# Reading a minibinder interface on a DnaA N-terminal domain

A tryptophan on one of the target's strands offered its broad aromatic ring to the binder. The target was a DnaA N-terminal domain-containing protein from unclassified Acidobacteriota, and its partner was a 71-residue minibinder.

Target sequence: MPAAPLYAILNSEAGGAEPSNRAMTIWDQVLDALRPKMPAEDFRRWFGATAHASDSGDQITVWVPTESIRRHIVLHYGDAIDRALAALGRQNTLVRLIVGGGDEDDEEE

Starting binder: SPRMRRLFYSAAKNALRFNREYPDIDGQVHAEDGRMFLIIRKGNMEIIVQMQLLSEEEREKIPELILRALQ

Co-folded model of the target and the binder:
């Protein structure tokens, strides 16, 4: 990419192609499964600012911006996430939601 | 990493702001292989910002930069 501070991809059919070979994380696939199951406003509000952090096979770690959003996702979308993982063949994988802007240290130290 | 968490926080703040303040704009965050992206969609337009390429001052101006790019 050029040294420009902003990189833009226009969704155009004529040659402004998306980077279609960008790696799809398991979290991206879960979000794709969830998007048609709720109003777009709700999806943006609760899932839009979440990001894949890691995938160990046993556990998927996802960053979430606030505790309020984390709690809402767990309370209202836990079952939907489990169903999406099952449809992706990942029914035995746990999802760990970590607030990314809050506590930088765990309680262990 | 602490650097990735700080980049996430900056991207997430902007995504939440766009999602809250602009109903026709979809803000998302994406992390991949040590890189943090803010993804802004409006209609058929998609803007991808690689957060590592911005200074702290530039990250503070993301709303202005995005709105100018969207016209």
């Amino acid at each position: 990419m050029p040294a420009a501070p902003l990189y833009a991809i226009l969704n155009s059919e004529a040659g402004g192609a998306e980077p279609s070979n960008r790696a799809m994380t398991i979290w991206d696939q879960v979000l794709d499964a969830l998007r048609p199951k709720m109003p777009a406003e709700d999806f943006r509000r609760w899932f839009g600012a979440t990001a894949h952090a890691s995938d160990s096979g046993d556990q998927i770690t996802v960053w979430v911006p606030t505790e309020s959003i984390r709690r809402h996702i767990v309370l209202h979308y836990g079952d939907a996430i489990d169903r999406a993982l099952a449809a992706l063949g990942r029914q035995n994988t746990l999802v760990r939601l970590i607030v990314g802007g809050g506590d930088e240290d765990d309680e262990e130290e | 990493s602490p650097r990735m968490r700080r980049l996430f926080y900056s991207a997430a703040k902007n995504a939440l702001r766009f999602n809250r303040e602009y109903p026709d704009i979809d803000g998302q965050v994406h992390a991949e292989d040590g890189r943090m992206f803010l993804i802004i969609r409006k209609g058929n337009m998609e803007i991808i910002v690689q957060m590592q390429l911005l200074s702290e001052e530039e990250r503070e101006k993301i709303p202005e930069l995005i709105l100018r790019a969207l016209q």

All structures and binding effects here were predicted by a model, and none was measured in an experiment. Each round mutated the parent, meaning the best design so far, and mutations were carried forward only where stated. Numbered positions always belong to the binder.

## The strand pairing and its surroundings

Round 1 combined V to E at position 29, I to V at position 47 and L to V at position 53. Binder V29 shared a backbone hydrogen bond with target G48 and rested on target A49 and A51. Binder I47 met target L6, while binder L53 had no steady partner. The mutations rendered the binder far less sticky in the prediction, with no reliable docking. Burying a charge against alanines was a plausible cause, though no mutation was tested alone.

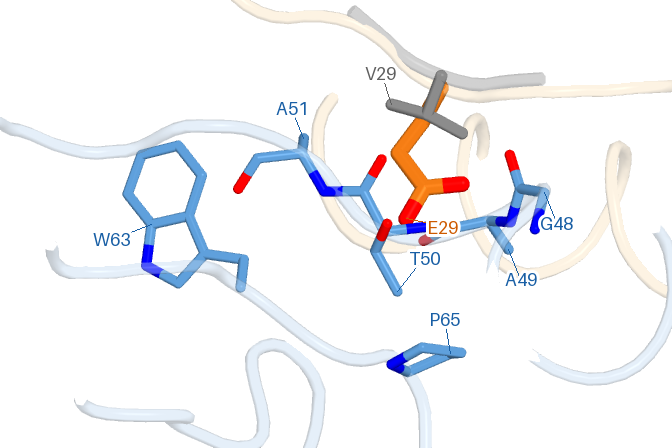
V to E at position 29, overlaid on the parent's pose, with the old side chain gray, the new one orange, and target G48, A49, A51 and W63 blue. The close-ups each come from a single predicted structure, whose polar contacts are dashed; some don't hold up in repeat predictions, and the text doesn't count them.

Round 2 made P to R at position 2, A to S at position 12 and G to A at position 27. Position 2 had lacked a steady contact, 12 had grazed target A49 and P65, and 27 had grazed target G48. Once these mutations were made, the predicted interaction was strengthened, and this design became the parent. The arginine brushed target D106, the other two kept their light contacts, and binder V49 lost its packing with target L6. Charge attraction or a steadier fold may have helped, but the credit could not be divided.

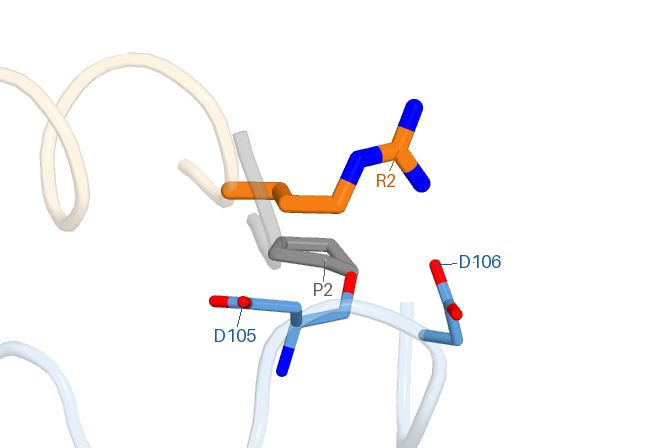
P to R at position 2, with target D105 and D106.

Round 3 tried V to A at position 29, I to L at position 48 and L to F at position 65. The valine had met target G48 and A49, the isoleucine had skimmed target A8 through L10, and the leucine had leaned on target L6. Placed in the parent, the mutations shifted predicted binding very unfavorably. Position 29 kept its contacts, 48 still skimmed target A8 and I9, and 65 switched to target P2 and Y7. Thinner packing at 29 or the departure from target L6 could have contributed.

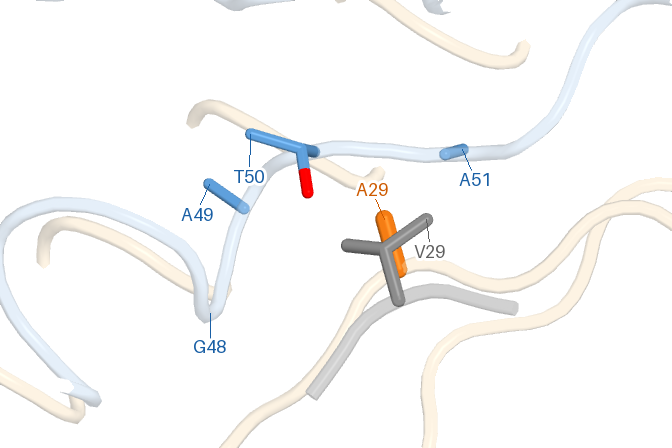
V to A at position 29, with target G48 through A51.

Round 4 changed E to R at position 32, which had lightly touched target S20 and A23. Per the model, recognition of the target was probably left intact. The arginine settled against target A23, suggesting that this pose accepted either charge.

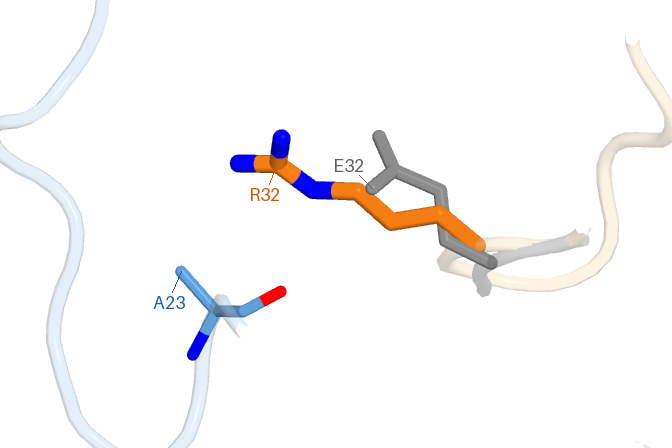
E to R at position 32, with target A23 and the parent overlaid on the new pose.

## The first helix and the neighboring strand

Round 5 brought F to M at position 8, N to D at position 19 and F to I at position 37. Binder F8 had nestled among target A49 through A51, W63 through P65, and G100. Binder N19 had hydrogen-bonded to the backbone of target R44, and binder F37 had no lasting contact. Relative to the parent, predicted affinity fell steeply, and no trustworthy pose emerged. Losing the ring at 8 was a likely contributor, although aspartate also lacks asparagine's side-chain hydrogen-bond donor.

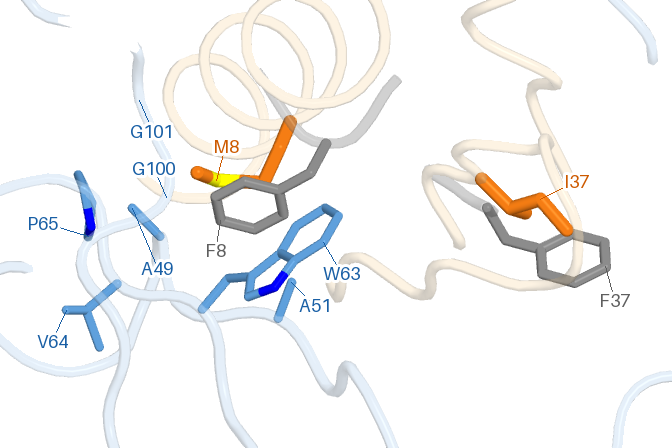
F to M at position 8 and F to I at position 37, with target A51, W63, P65 and G100.

Round 6 changed A to D at position 15, which had sat against target A49. Summed up briefly, the prediction was much worse. The model could not place the binder with confidence, perhaps because a carboxylate gave up water without finding a polar partner.

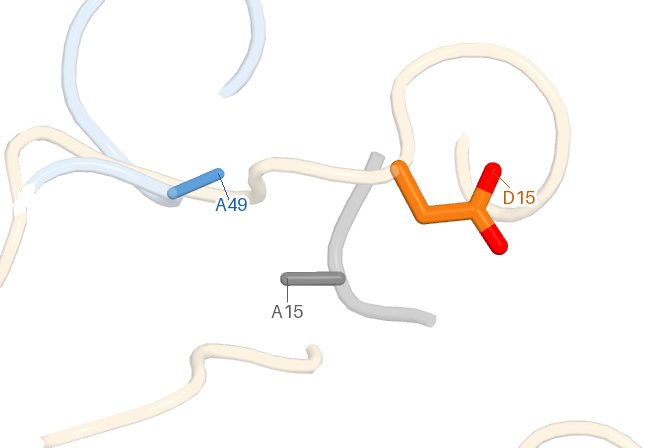
A to D at position 15, overlaid on the parent's pose, with target A49.

Round 7 changed A to K at position 27, in glancing contact with target G48. This made the modelled binder far less sticky toward the target, and its pose became uncertain. The long, positive side chain may have crowded the strand pairing or been repelled by nearby target R44.

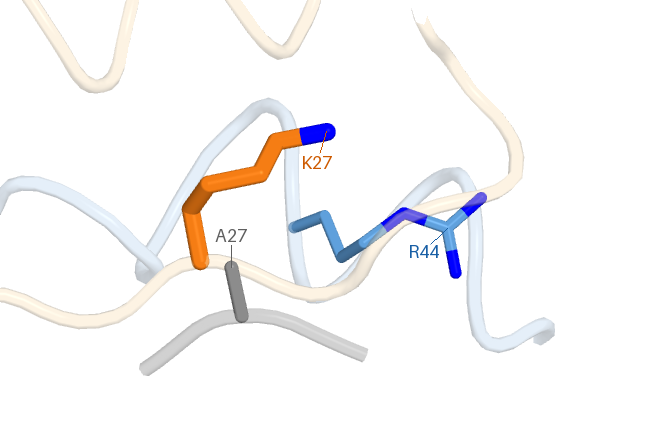
A to K at position 27, with target R44.

Round 8 changed L to V at position 16, which had spanned target A49, P65 and I69. With the mutation made, the computed interaction stayed about as it was in the parent. Valine retained only target P65, while binder L54 picked up target P5. A smaller nonpolar residue apparently sufficed.

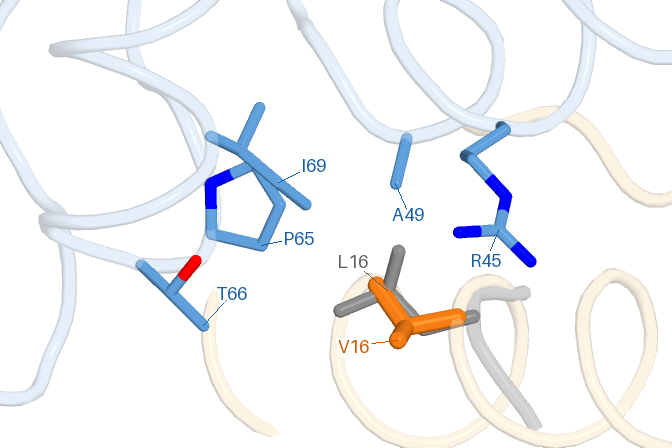
L to V at position 16, with target A49, P65 and I69.

Round 9 changed L to R at position 16, replacing the same leucine on target A49, P65 and I69. In the parent, this shifted predicted binding unfavorably. Arginine reached the same partners, so the cost probably came from bringing a charge onto nonpolar surface near target R45.

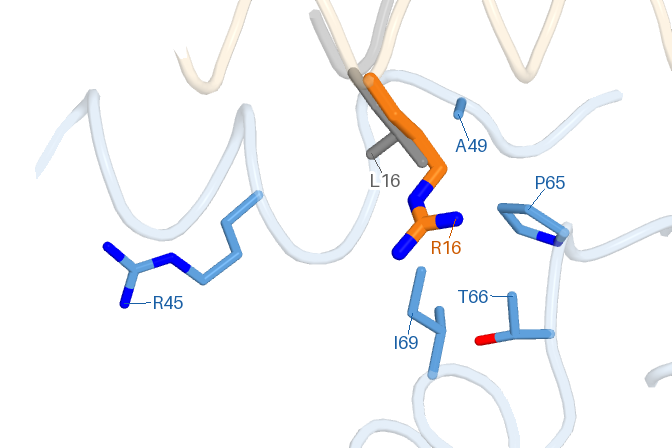
L to R at position 16, with target R45, A49, P65 and I69.

Round 10 changed A to V at position 31, which had brushed target T25, A51 and H52. According to the model, this probably impaired recognition. Valine kept those faint contacts and also grazed target W63. Its branched side chain may have held the binder's strand away from the target.

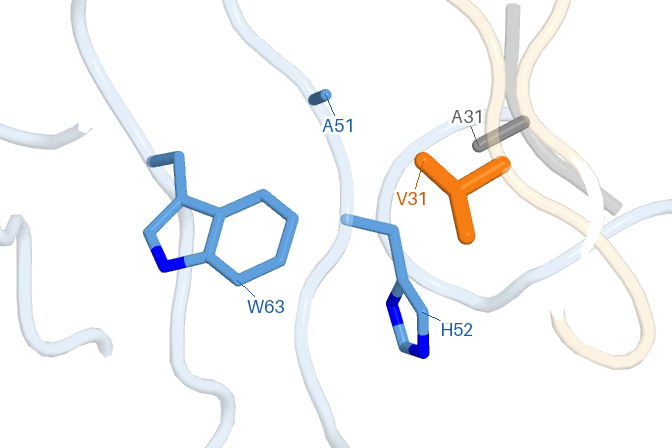
A to V at position 31, with target A51, H52 and W63.

Round 11 changed F to N at position 8, whose ring had covered the patch around target A51, W63 and P65. With the parent as the baseline, predicted affinity dropped sharply. Asparagine held on to target W63 alone, and was presumably too small and polar for this largely hydrophobic surface.

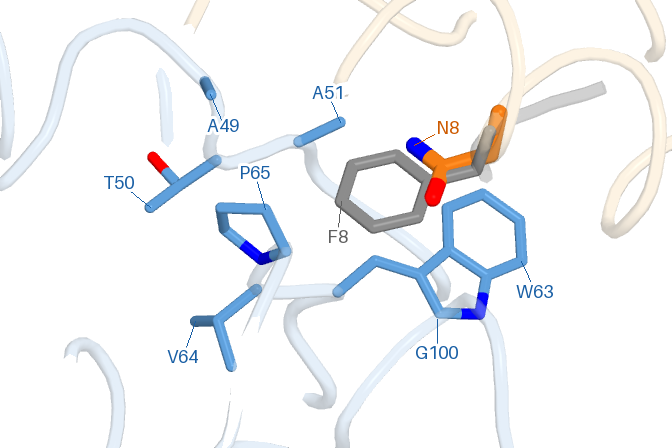
F to N at position 8, with target A49, A51, W63, P65 and G100.

## The first helix and the third strand

Round 12 joined A to E at position 15, I to Y at position 48 and I to F at position 66. Position 15 had rested on target A49, 48 had skimmed target A8 through L10, and 66 had no steady partner. The computed verdict, in short, was far worse, with no dependable pose. An acid at 15 echoed round 6, though either new ring could have added strain.

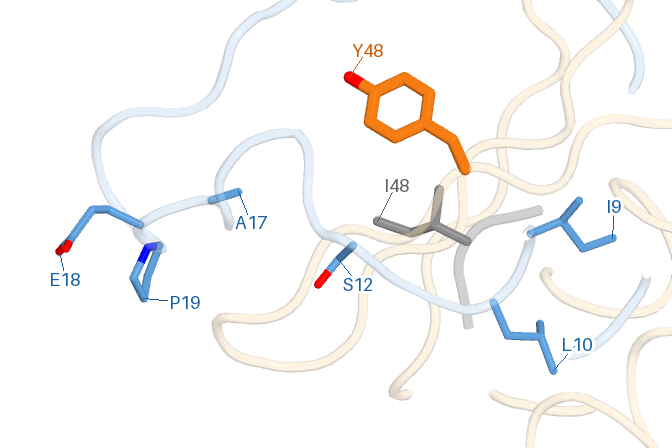
I to Y at position 48, with target I9, L10 and P19.

Round 13 made R to A at position 2, L to Q at position 16 and E to A at position 46. The arginine had brushed target D106, the leucine had covered target A49, P65 and I69, and the glutamate had grazed target L10 and N11. The mutations left the binder less sticky in the model. Position 2 lost its contact, 16 kept only target P65, and 46 now skimmed target Y7 and A8. A penalty for polarity at 16 would fit rounds 8 and 9, but was not isolated here.

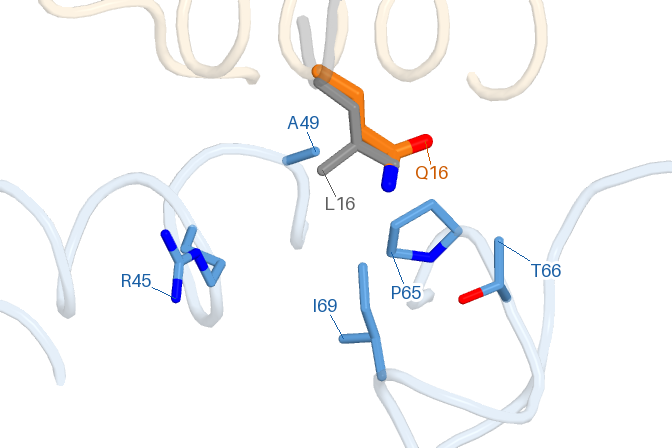
L to Q at position 16, with target A49, P65 and I69.

## The sheet and the target's N-terminal loop

Round 14 changed A to G at position 31, lightly in touch with target T25, A51 and H52. Once this mutation was made, the predicted interaction was greatly strengthened, and the design became the parent. Glycine kept the same faint contacts, but the pose shifted. Binder H30 gained packing against target R22 and a hydrogen bond to the backbone of target A23, while binder R5 moved from target W63 to G100. Binder A15 and L16 gave up packing with target A49 and I69, respectively. Together with round 10, this suggested that bulk at 31 obstructed a better seating of the sheet.

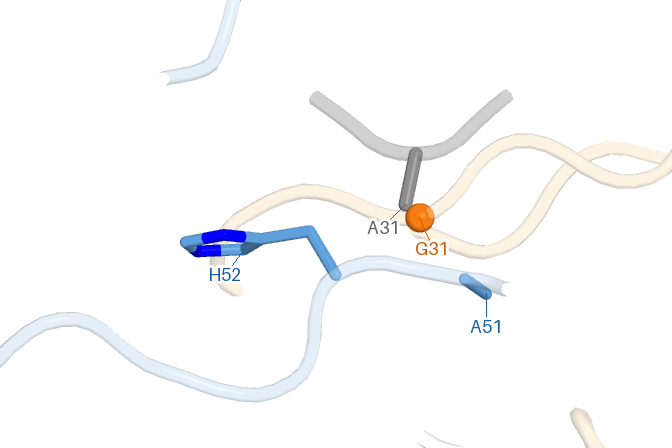
A to G at position 31, with target A51 and H52.

Round 15 combined D to T at position 33, I to Y at position 39 and L to I at position 53. The aspartate had grazed target H52 and A53, the isoleucine had pressed on target R22, and the leucine on target P5. Introduced into the parent, these shifted modelled binding unfavorably. Position 33 lost contact, 39 moved to target P19, and 53 only brushed target A4. Binder F37 also let go of target R22, so reduced packing around that arginine was one possible cause.

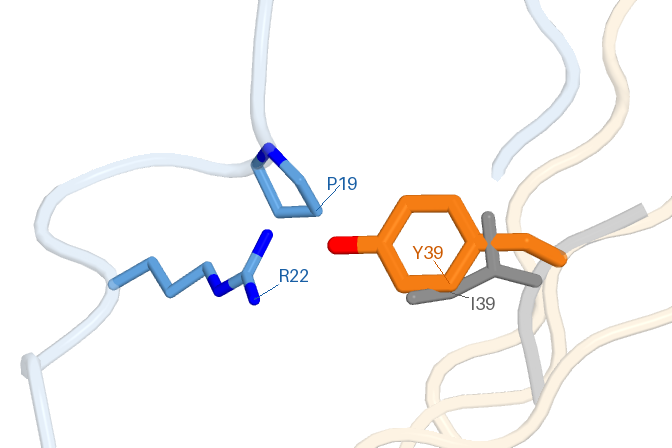
I to Y at position 39, with target P19 and R22.

Round 16 changed H to K at position 30, which had lain against target R22 and hydrogen-bonded to target D28 and the backbone of target A23. Per the model, recognition was probably impaired. Lysine merely packed against target D28, and binder E32 lost its packing with target R22 and its bond to target A23. Gains elsewhere, including a salt bridge from binder D26 to target R35, did not compensate. A flexible amine seemed a poor substitute for a ring that can both donate and accept hydrogen bonds.

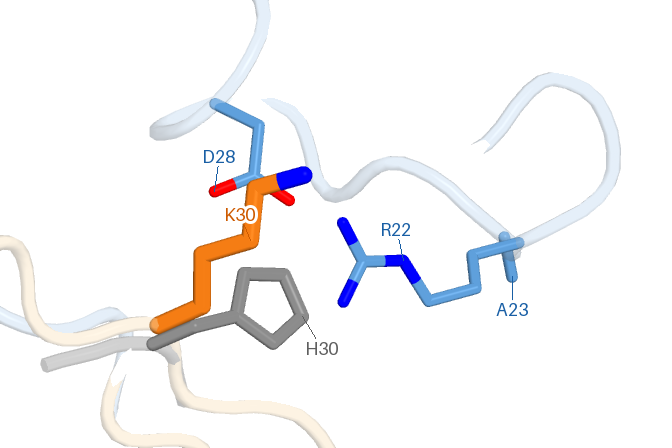
H to K at position 30, with target R22, A23 and D28.

## The interface as a whole

The best design came from round 14 and was predicted to bind far better than the start. It carried P to R at position 2, A to S at position 12, G to A at position 27 and A to G at position 31.

Final binder: SRRMRRLFYSASKNALRFNREYPDIDAQVHGEDGRMFLIIRKGNMEIIVQMQLLSEEEREKIPELILRALQ

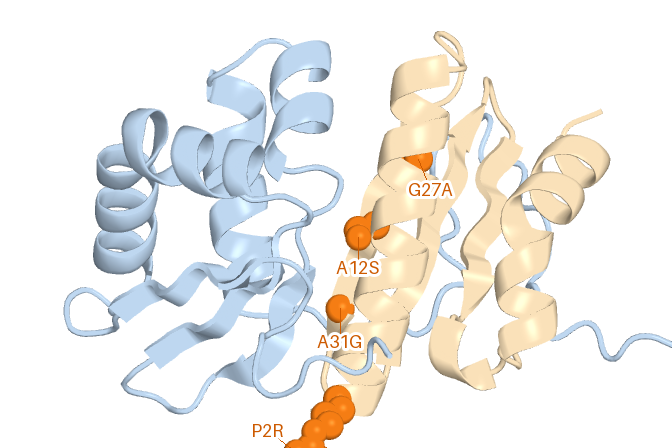
The final complex, with the target pale blue, the binder pale orange and side chains that differ from the start as orange spheres.

The predictions favored a large hydrophobic ring at position 8 against the target's W63 patch, supported by a nonpolar leucine or valine at 16. Along the first strand, they favored backbone pairing from binder V29 to target G48, histidine at 30 for packing and hydrogen bonds, and glycine at 31. The preferred design also set hydrophobic positions 37 and 39 against target R22, and 49, 53, 54 and 65 against target P5 or L6, though none of these was tested alone.

The model disfavored an acid at 15, arginine at 16, lysine at 27 or 30, added bulk at 31, and a small polar residue at 8.